Researcher: The target is an HTH cro/C1-type domain-containing protein from Roseobacteraceae.

Target sequence: MDLLTKEKLARRHDDSVEACAIRLRAARLMTGLSQADAAAEAGASNTALNNAERARNYPQTKVMRWLYRAHRVDFNFLLAGEFSQLPADVQSAIFAILSDMNETPATDQKSN

Starting nanobody: EVQLVESGGGLVQAGGSLRLSCVASGITLEDRLNAWYRQPPGNERDWVATIKRELRIYADSVKGRFTVSRDNAKNTLYLQMNSLEPEDTATYYCWDVGLQIWGQGTLVTVSS

A model of the two together, with the target as the first chain:
Amino acid sequence: MDLLTKEKLARRHDDSVEACAIRLRAARLMTGLSQADAAAEAGASNTALNNAERARNYPQTKVMRWLYRAHRVDFNFLLAGEFSQLPADVQSAIFAILSDMNETPATDQKSN
Amino acid sequence: EVQLVESGGGLVQAGGSLRLSCVASGITLEDRLNAWYRQPPGNERDWVATIKRELRIYADSVKGRFTVSRDNAKNTLYLQMNSLEPEDTATYYCWDVGLQIWGQGTLVTVSS
């Protein structure tokens, strides 16, 4: 996957709540956890995580800290779309998911 | 009803090989983003490999030893595991990222 495609998929430098929601959802899907299970591990409510993934607010610090410590997804990726600092295997997995999200309409996905 | 069913696990000596299968029903796997995860005894579930079309990506710990593939005619994912080590002992799960569904898992035990 070339650099321009990665920049588009991660929405690099875009700090809008919409861009953060996309990156947050991809990071959670990489963990293999449902919204409910991810929220529980992060010490956050399911409602708060769902609202952040729906672009109604920015991700809570609790959720971002959990992704950083447990899954090696840092704040600069989640908030700004920077990705060159991600571990190589994490970067590969996240961009596969971001690419799939860009191809698959949200109405075909089931949330847990 | 969508189901993923893993098989092919068992006991194998270190240095050996094993091929896991994941048969899908209720969805067509072609063009989907699918992954293999593993859960070592007493530990968390870890990502192993991801496949979509020509894309095949691997966790660093298995790169060069494991190969993920799909047979579209059989609607089946495969994980070829070579040069197995005792630390590869785990229950292996296949995963559909978009639908967030798991199979039941298949146990692989690698003896020294």

Modeller: All structures and binding outcomes here are computed, not measured.

Researcher: The first trial is I to M at position 57 of the binder, numbering sequentially. In CDR2, I57 rests against target S92.

Modeller: Predicted affinity falls sharply, and the binder can no longer be placed reliably. In this starting context, the fit may depend on isoleucine's branched shape, which flexible methionine lacks.

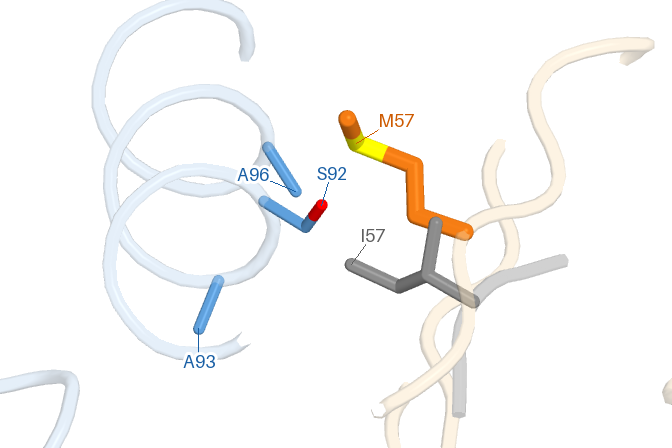
I to M at position 57, with the old side chain gray, the new one orange, and target S92, A93 and A96 blue. These views use one predicted model apiece and draw its polar contacts as dashes; the text follows the consensus of the predictions, so the two can differ.

Researcher: What about R to L at position 53? This CDR2 arginine forms a salt bridge with target E103.

Modeller: The modelled interaction gets much weaker, with no dependable placement. Leucine cannot pair with a carboxylate, so losing the bridge is the likely cause.

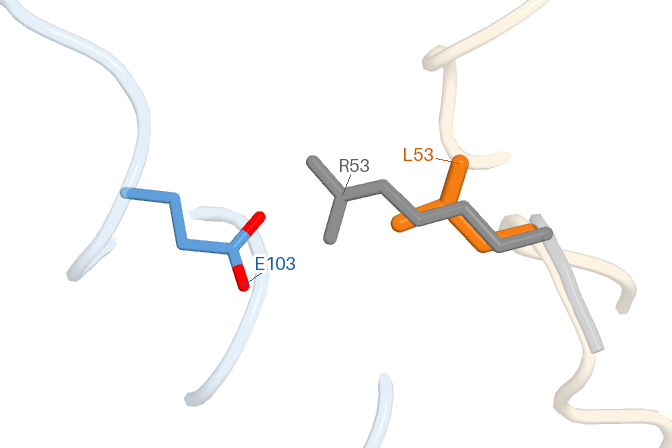
R to L at position 53, with target E103.

Researcher: And G to V at position 98, in CDR3? The glycine has no consistent target contact.

Modeller: Computed binding goes down steeply, and the complex becomes uncertain. Contacts don't explain this, but the loop may need a backbone conformation that glycine adopts most easily.

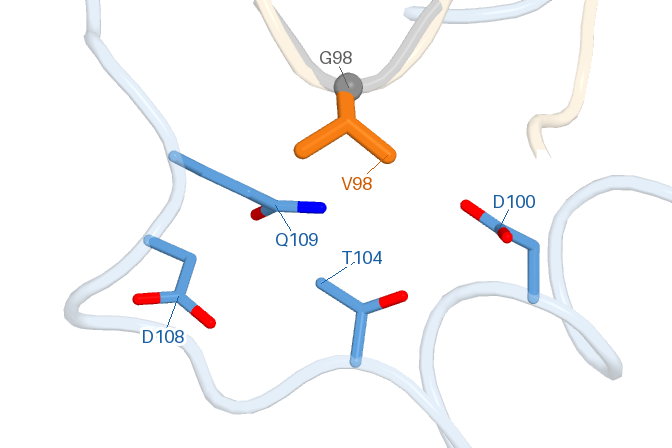
G to V at position 98, overlaid on the earlier design's pose, with target D100, T104, D108 and Q109.

Researcher: How does I to F at position 57 fare, replacing the isoleucine against target S92?

Modeller: The modelled interface deteriorates badly, leaving no trustworthy arrangement. Phenylalanine is still hydrophobic, but its ring may be too bulky beside this target helix.

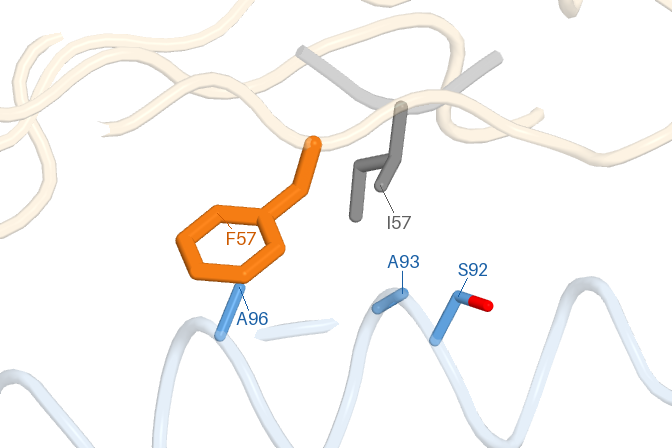
I to F at position 57, with target S92, A93 and A96.

Researcher: Next is L to Y at position 99. This CDR3 leucine only grazes target D108 and K110.

Modeller: There is a large fall in predicted affinity, and the binding geometry is unresolved. Leucine's faint contacts offer little explanation.

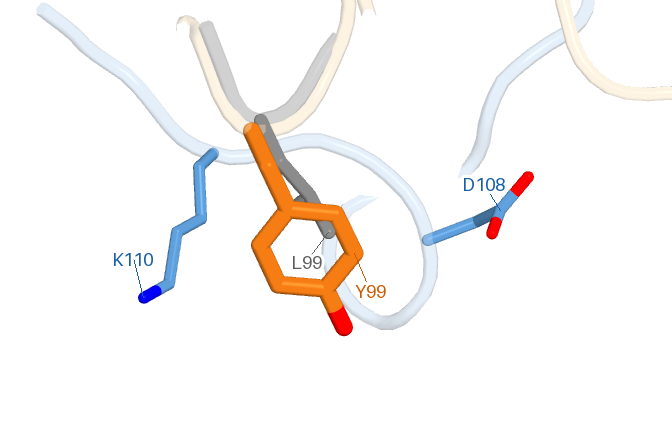
L to Y at position 99, with target D108 and K110.

Researcher: What does I to Q at position 57 do to the contact with target S92?

Modeller: The modelled interaction gets far weaker, and new contacts cannot be assigned. A polar amide may be a poor replacement for a compact hydrocarbon here.

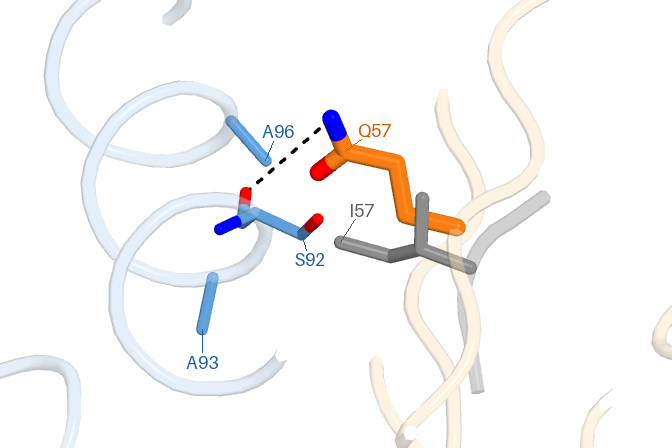
I to Q at position 57, with target S92, A93 and A96.

Researcher: Consider G to E at position 98, where glycine lacks a stable target partner.

Modeller: Computed binding goes down a long way, without a credible docking. Since valine and glutamate both fare poorly, glycine's small size or flexibility probably matters.

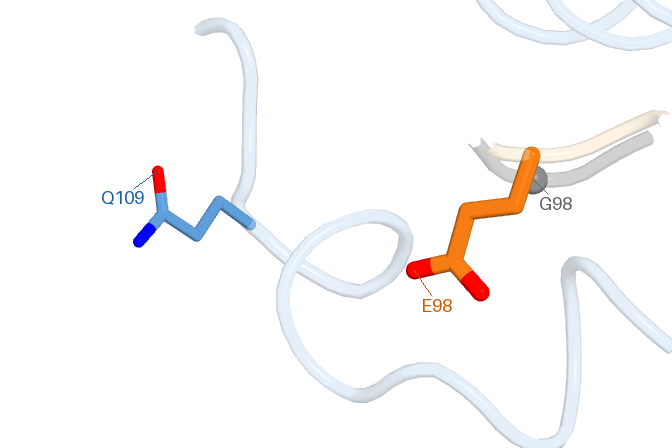
G to E at position 98, with target Q109.

Researcher: And Q to E at position 100? This CDR3 glutamine hydrogen-bonds to target R28 and the backbone of target K110, and lies against target L29.

Modeller: Predicted affinity rises, and this becomes the reference. Binder E100 forms a salt bridge with R28 and stays against L29, though the K110 bond goes. Adding a complementary charge with almost the same shape probably outweighs that loss.

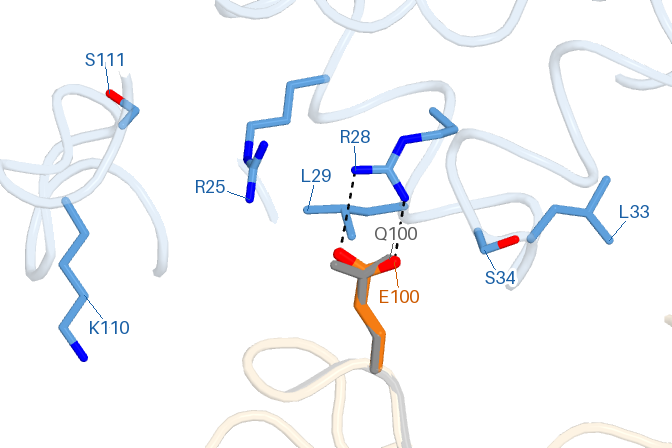
Q to E at position 100, with target R25, R28, L29 and K110.

Researcher: On that reference comes K to N at position 52. The CDR2 lysine forms salt bridges with target D100 and E103.

Modeller: The modelled interface deteriorates severely, and the binder's position is unclear. Short, neutral asparagine probably lacks both the reach and the charge for this acidic patch.

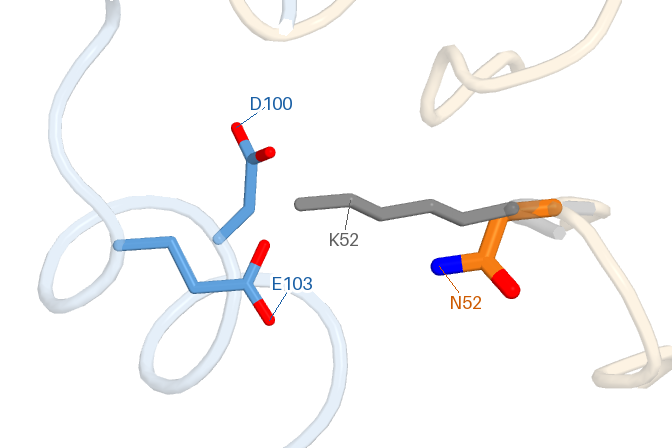
K to N at position 52, with target D100 and E103.

Researcher: What about I to T at position 57, the residue touching target S92?

Modeller: Predicted affinity falls far below the reference, with no reliable complex. Threonine keeps the branching but is smaller and polar, suggesting that branching alone is insufficient.

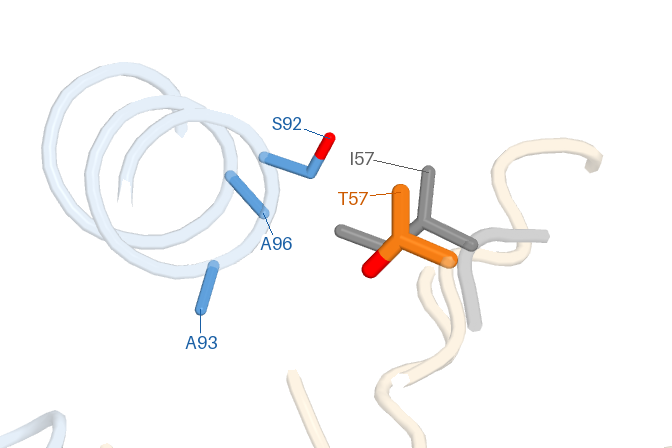
I to T at position 57, with target S92, A93 and A96.

Researcher: And I to N at position 57, at that same contact with target S92?

Modeller: Computed binding goes down heavily, and the placement is doubtful. As with glutamine and threonine, lost nonpolar surface may be responsible.

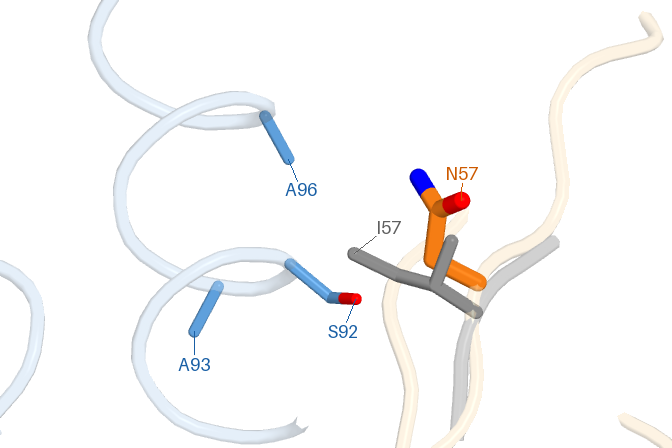
I to N at position 57, with target S92, A93 and A96.

Researcher: Now E to V at position 100. The glutamate pairs with target R28 and touches target L29.

Modeller: The modelled interaction gets much weaker, with no well-defined binding mode. Valine offers neither glutamate's salt bridge nor glutamine's hydrogen bond, so R28 seems to need a polar partner.

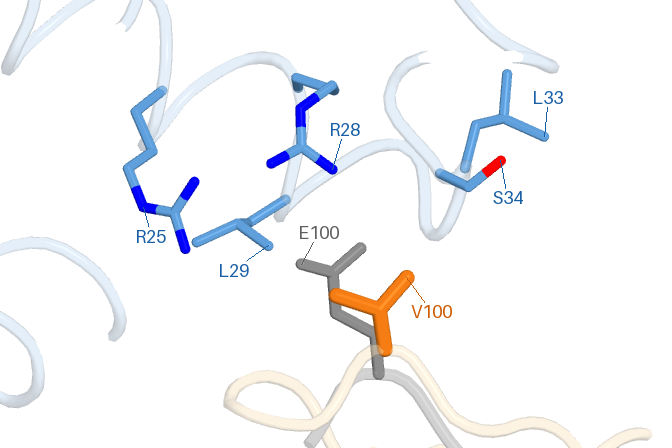
E to V at position 100, with target R25, R28 and L29.

Researcher: How about T to M at position 50? This CDR2 threonine just brushes target A96.

Modeller: The modelled interface improves greatly, and the substitution joins E100 in the reference. M50 nestles against target A93 and I97. Binder Y37 also gains a hydrogen bond to the backbone of target L29, and binder I57 now meets A93. The longer nonpolar side chain plausibly fills space that threonine leaves empty.

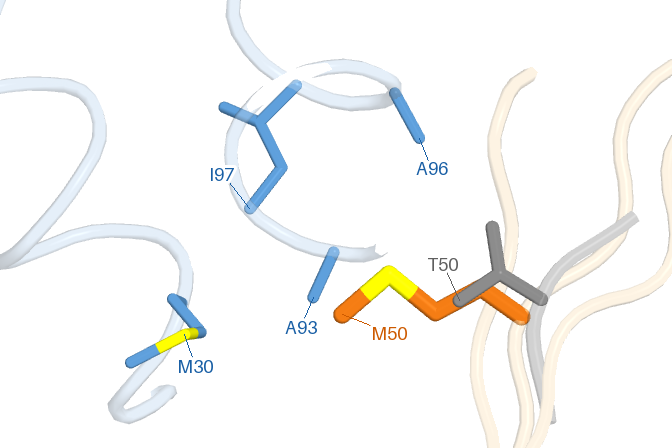
T to M at position 50, with target M30, A93, A96 and I97.

Researcher: Next is W to S at position 95. The CDR3 tryptophan leans on target G32.

Modeller: Computed binding goes up by a wide margin, making this the reference. S95 has no persistent target contact, and binder V97 loses touch with target L29. However, the framework gains contacts: binder E44 hydrogen-bonds to target W66, binder R45 hydrogen-bonds to the backbone of target G32, and binder W102 meets target L33. Removing the bulky ring may let the framework settle closer.

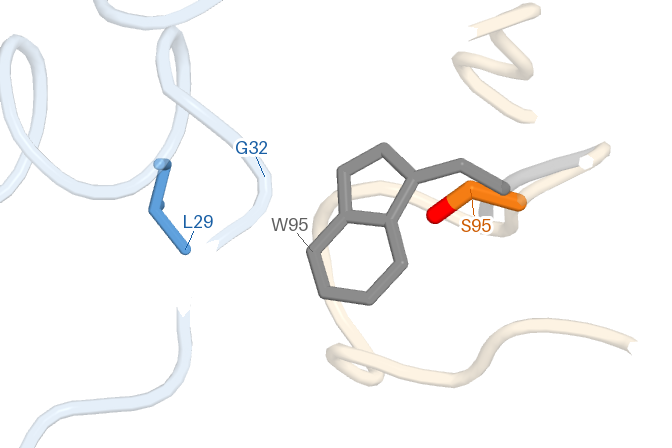
W to S at position 95, with target L29 and G32.

Researcher: What does I to M at position 57 do on this reference, where isoleucine touches target S92 and A93?

Modeller: Predicted affinity is essentially unchanged, so I57 stays. M57 contacts target S92 and A96. Binder D46 gains a hydrogen bond and packing with target H71, binder V97 trades target I97 for L29, and binder Y37 loses target M30. The interface may now have enough support elsewhere to absorb a substitution that the starting design cannot.

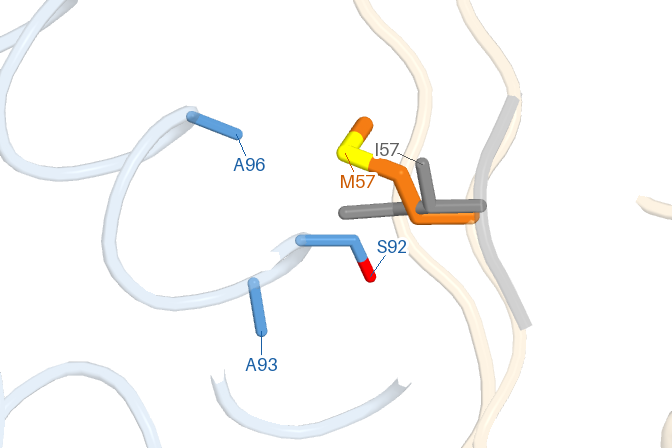
I to M at position 57, with target S92, A93 and A96.

Researcher: And Y to F at position 58? This CDR2 tyrosine scarcely reaches target D89.

Modeller: Computed binding holds about level, and the reference keeps tyrosine. F58 makes similarly slight contact, so the hydroxyl appears to contribute little.

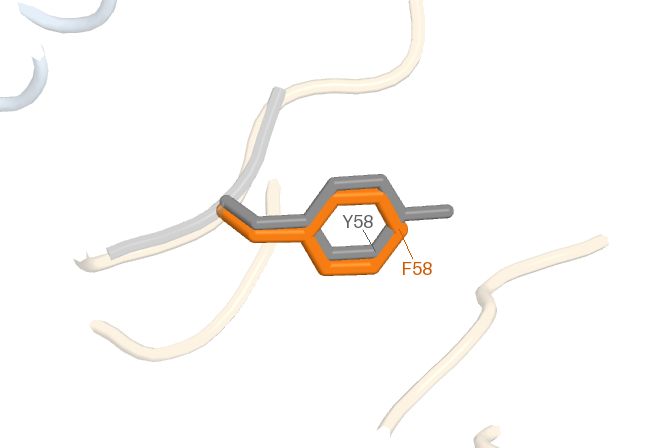
Y to F at position 58, with no target residue near enough to draw.

Researcher: What about A to R at position 59, a CDR2 alanine that skims target D89?

Modeller: The modelled interaction is about as strong as before, and alanine stays. R59 sits near the similarly charged target R72, while binder I57 loses target A93 and binder V97 loses target I97. These contacts don't explain the absence of a penalty.

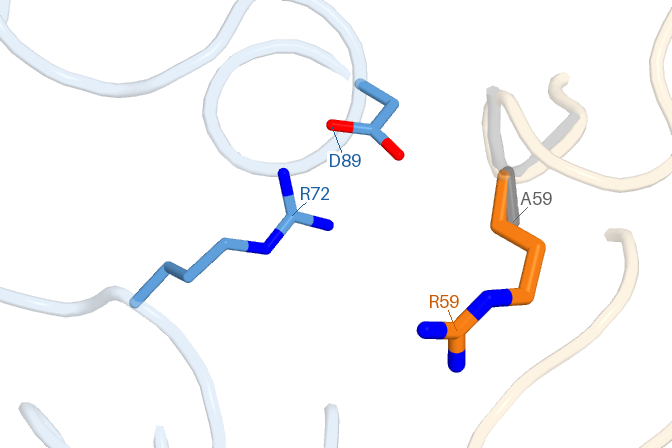
A to R at position 59, with target R72 and D89.

Researcher: And A to G at position 59, at the same glancing contact with target D89?

Modeller: Predicted affinity hardly moves, so the reference stands. G59 still grazes D89. With both arginine and glycine tolerated, this side chain seems to matter little.

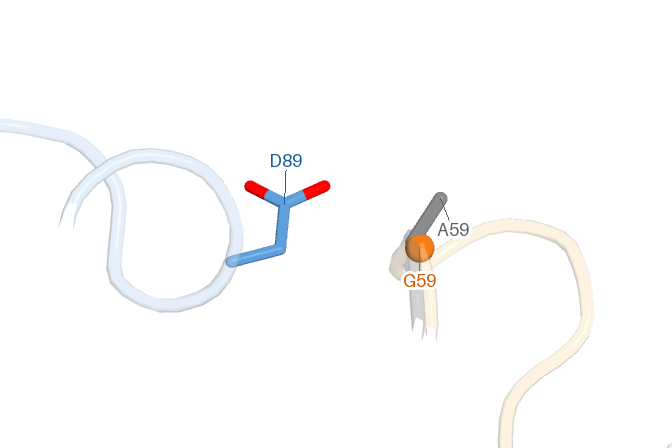
A to G at position 59, with target D89.

Researcher: How does N to L at position 34 fare? The CDR1 asparagine has no regular target partner.

Modeller: Computed binding stays much the same, and the substitution is not kept. L34 finds no steady partner either. Binder Y37 loses contact with target T31, and hydrogen bonds disappear from binder E44 to target W66 and from binder W102 to the backbone of target G32, suggesting these are dispensable here.

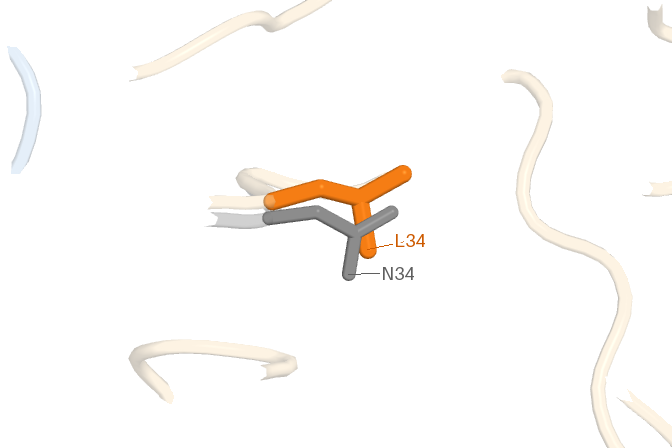
N to L at position 34, with no target residue near enough to draw.

Researcher: Which design is best overall?

Modeller: The one combining Q to E at position 100, T to M at position 50 and W to S at position 95. Its predicted affinity is far above the start's, and its interface is modelled with confidence.

Final sequence: EVQLVESGGGLVQAGGSLRLSCVASGITLEDRLNAWYRQPPGNERDWVAMIKRELRIYADSVKGRFTVSRDNAKNTLYLQMNSLEPEDTATYYCSDVGLEIWGQGTLVTVSS

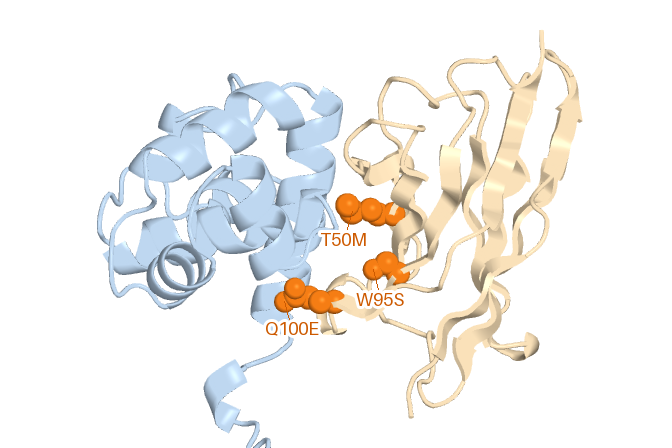
The final complex, with the target pale blue, the binder pale orange and side chains that differ from the start as orange spheres.

Researcher: So what does this target want from a binder?

Modeller: The predictions favor complementary charges: positive binder K52 and R53 at the acidic patch of target D100 and E103, and negative binder E100, which pairs with target R25 and R28 in the final design. They also favor nonpolar side chains along the target helix from S92 to I97, with long methionine at binder position 50 and isoleucine at 57. Binder L33 and W47 lie along that helix too, though neither is varied. At binder position 95, small serine is favored over tryptophan, apparently letting the framework approach the target's G32 loop.

The predictions argue against neutralizing binder positions 52 or 53, putting valine at 100, replacing G98, putting tyrosine at 99, or placing phenylalanine or polar residues at 57. Methionine at 57 is tolerated only once the modelled interface is stronger elsewhere.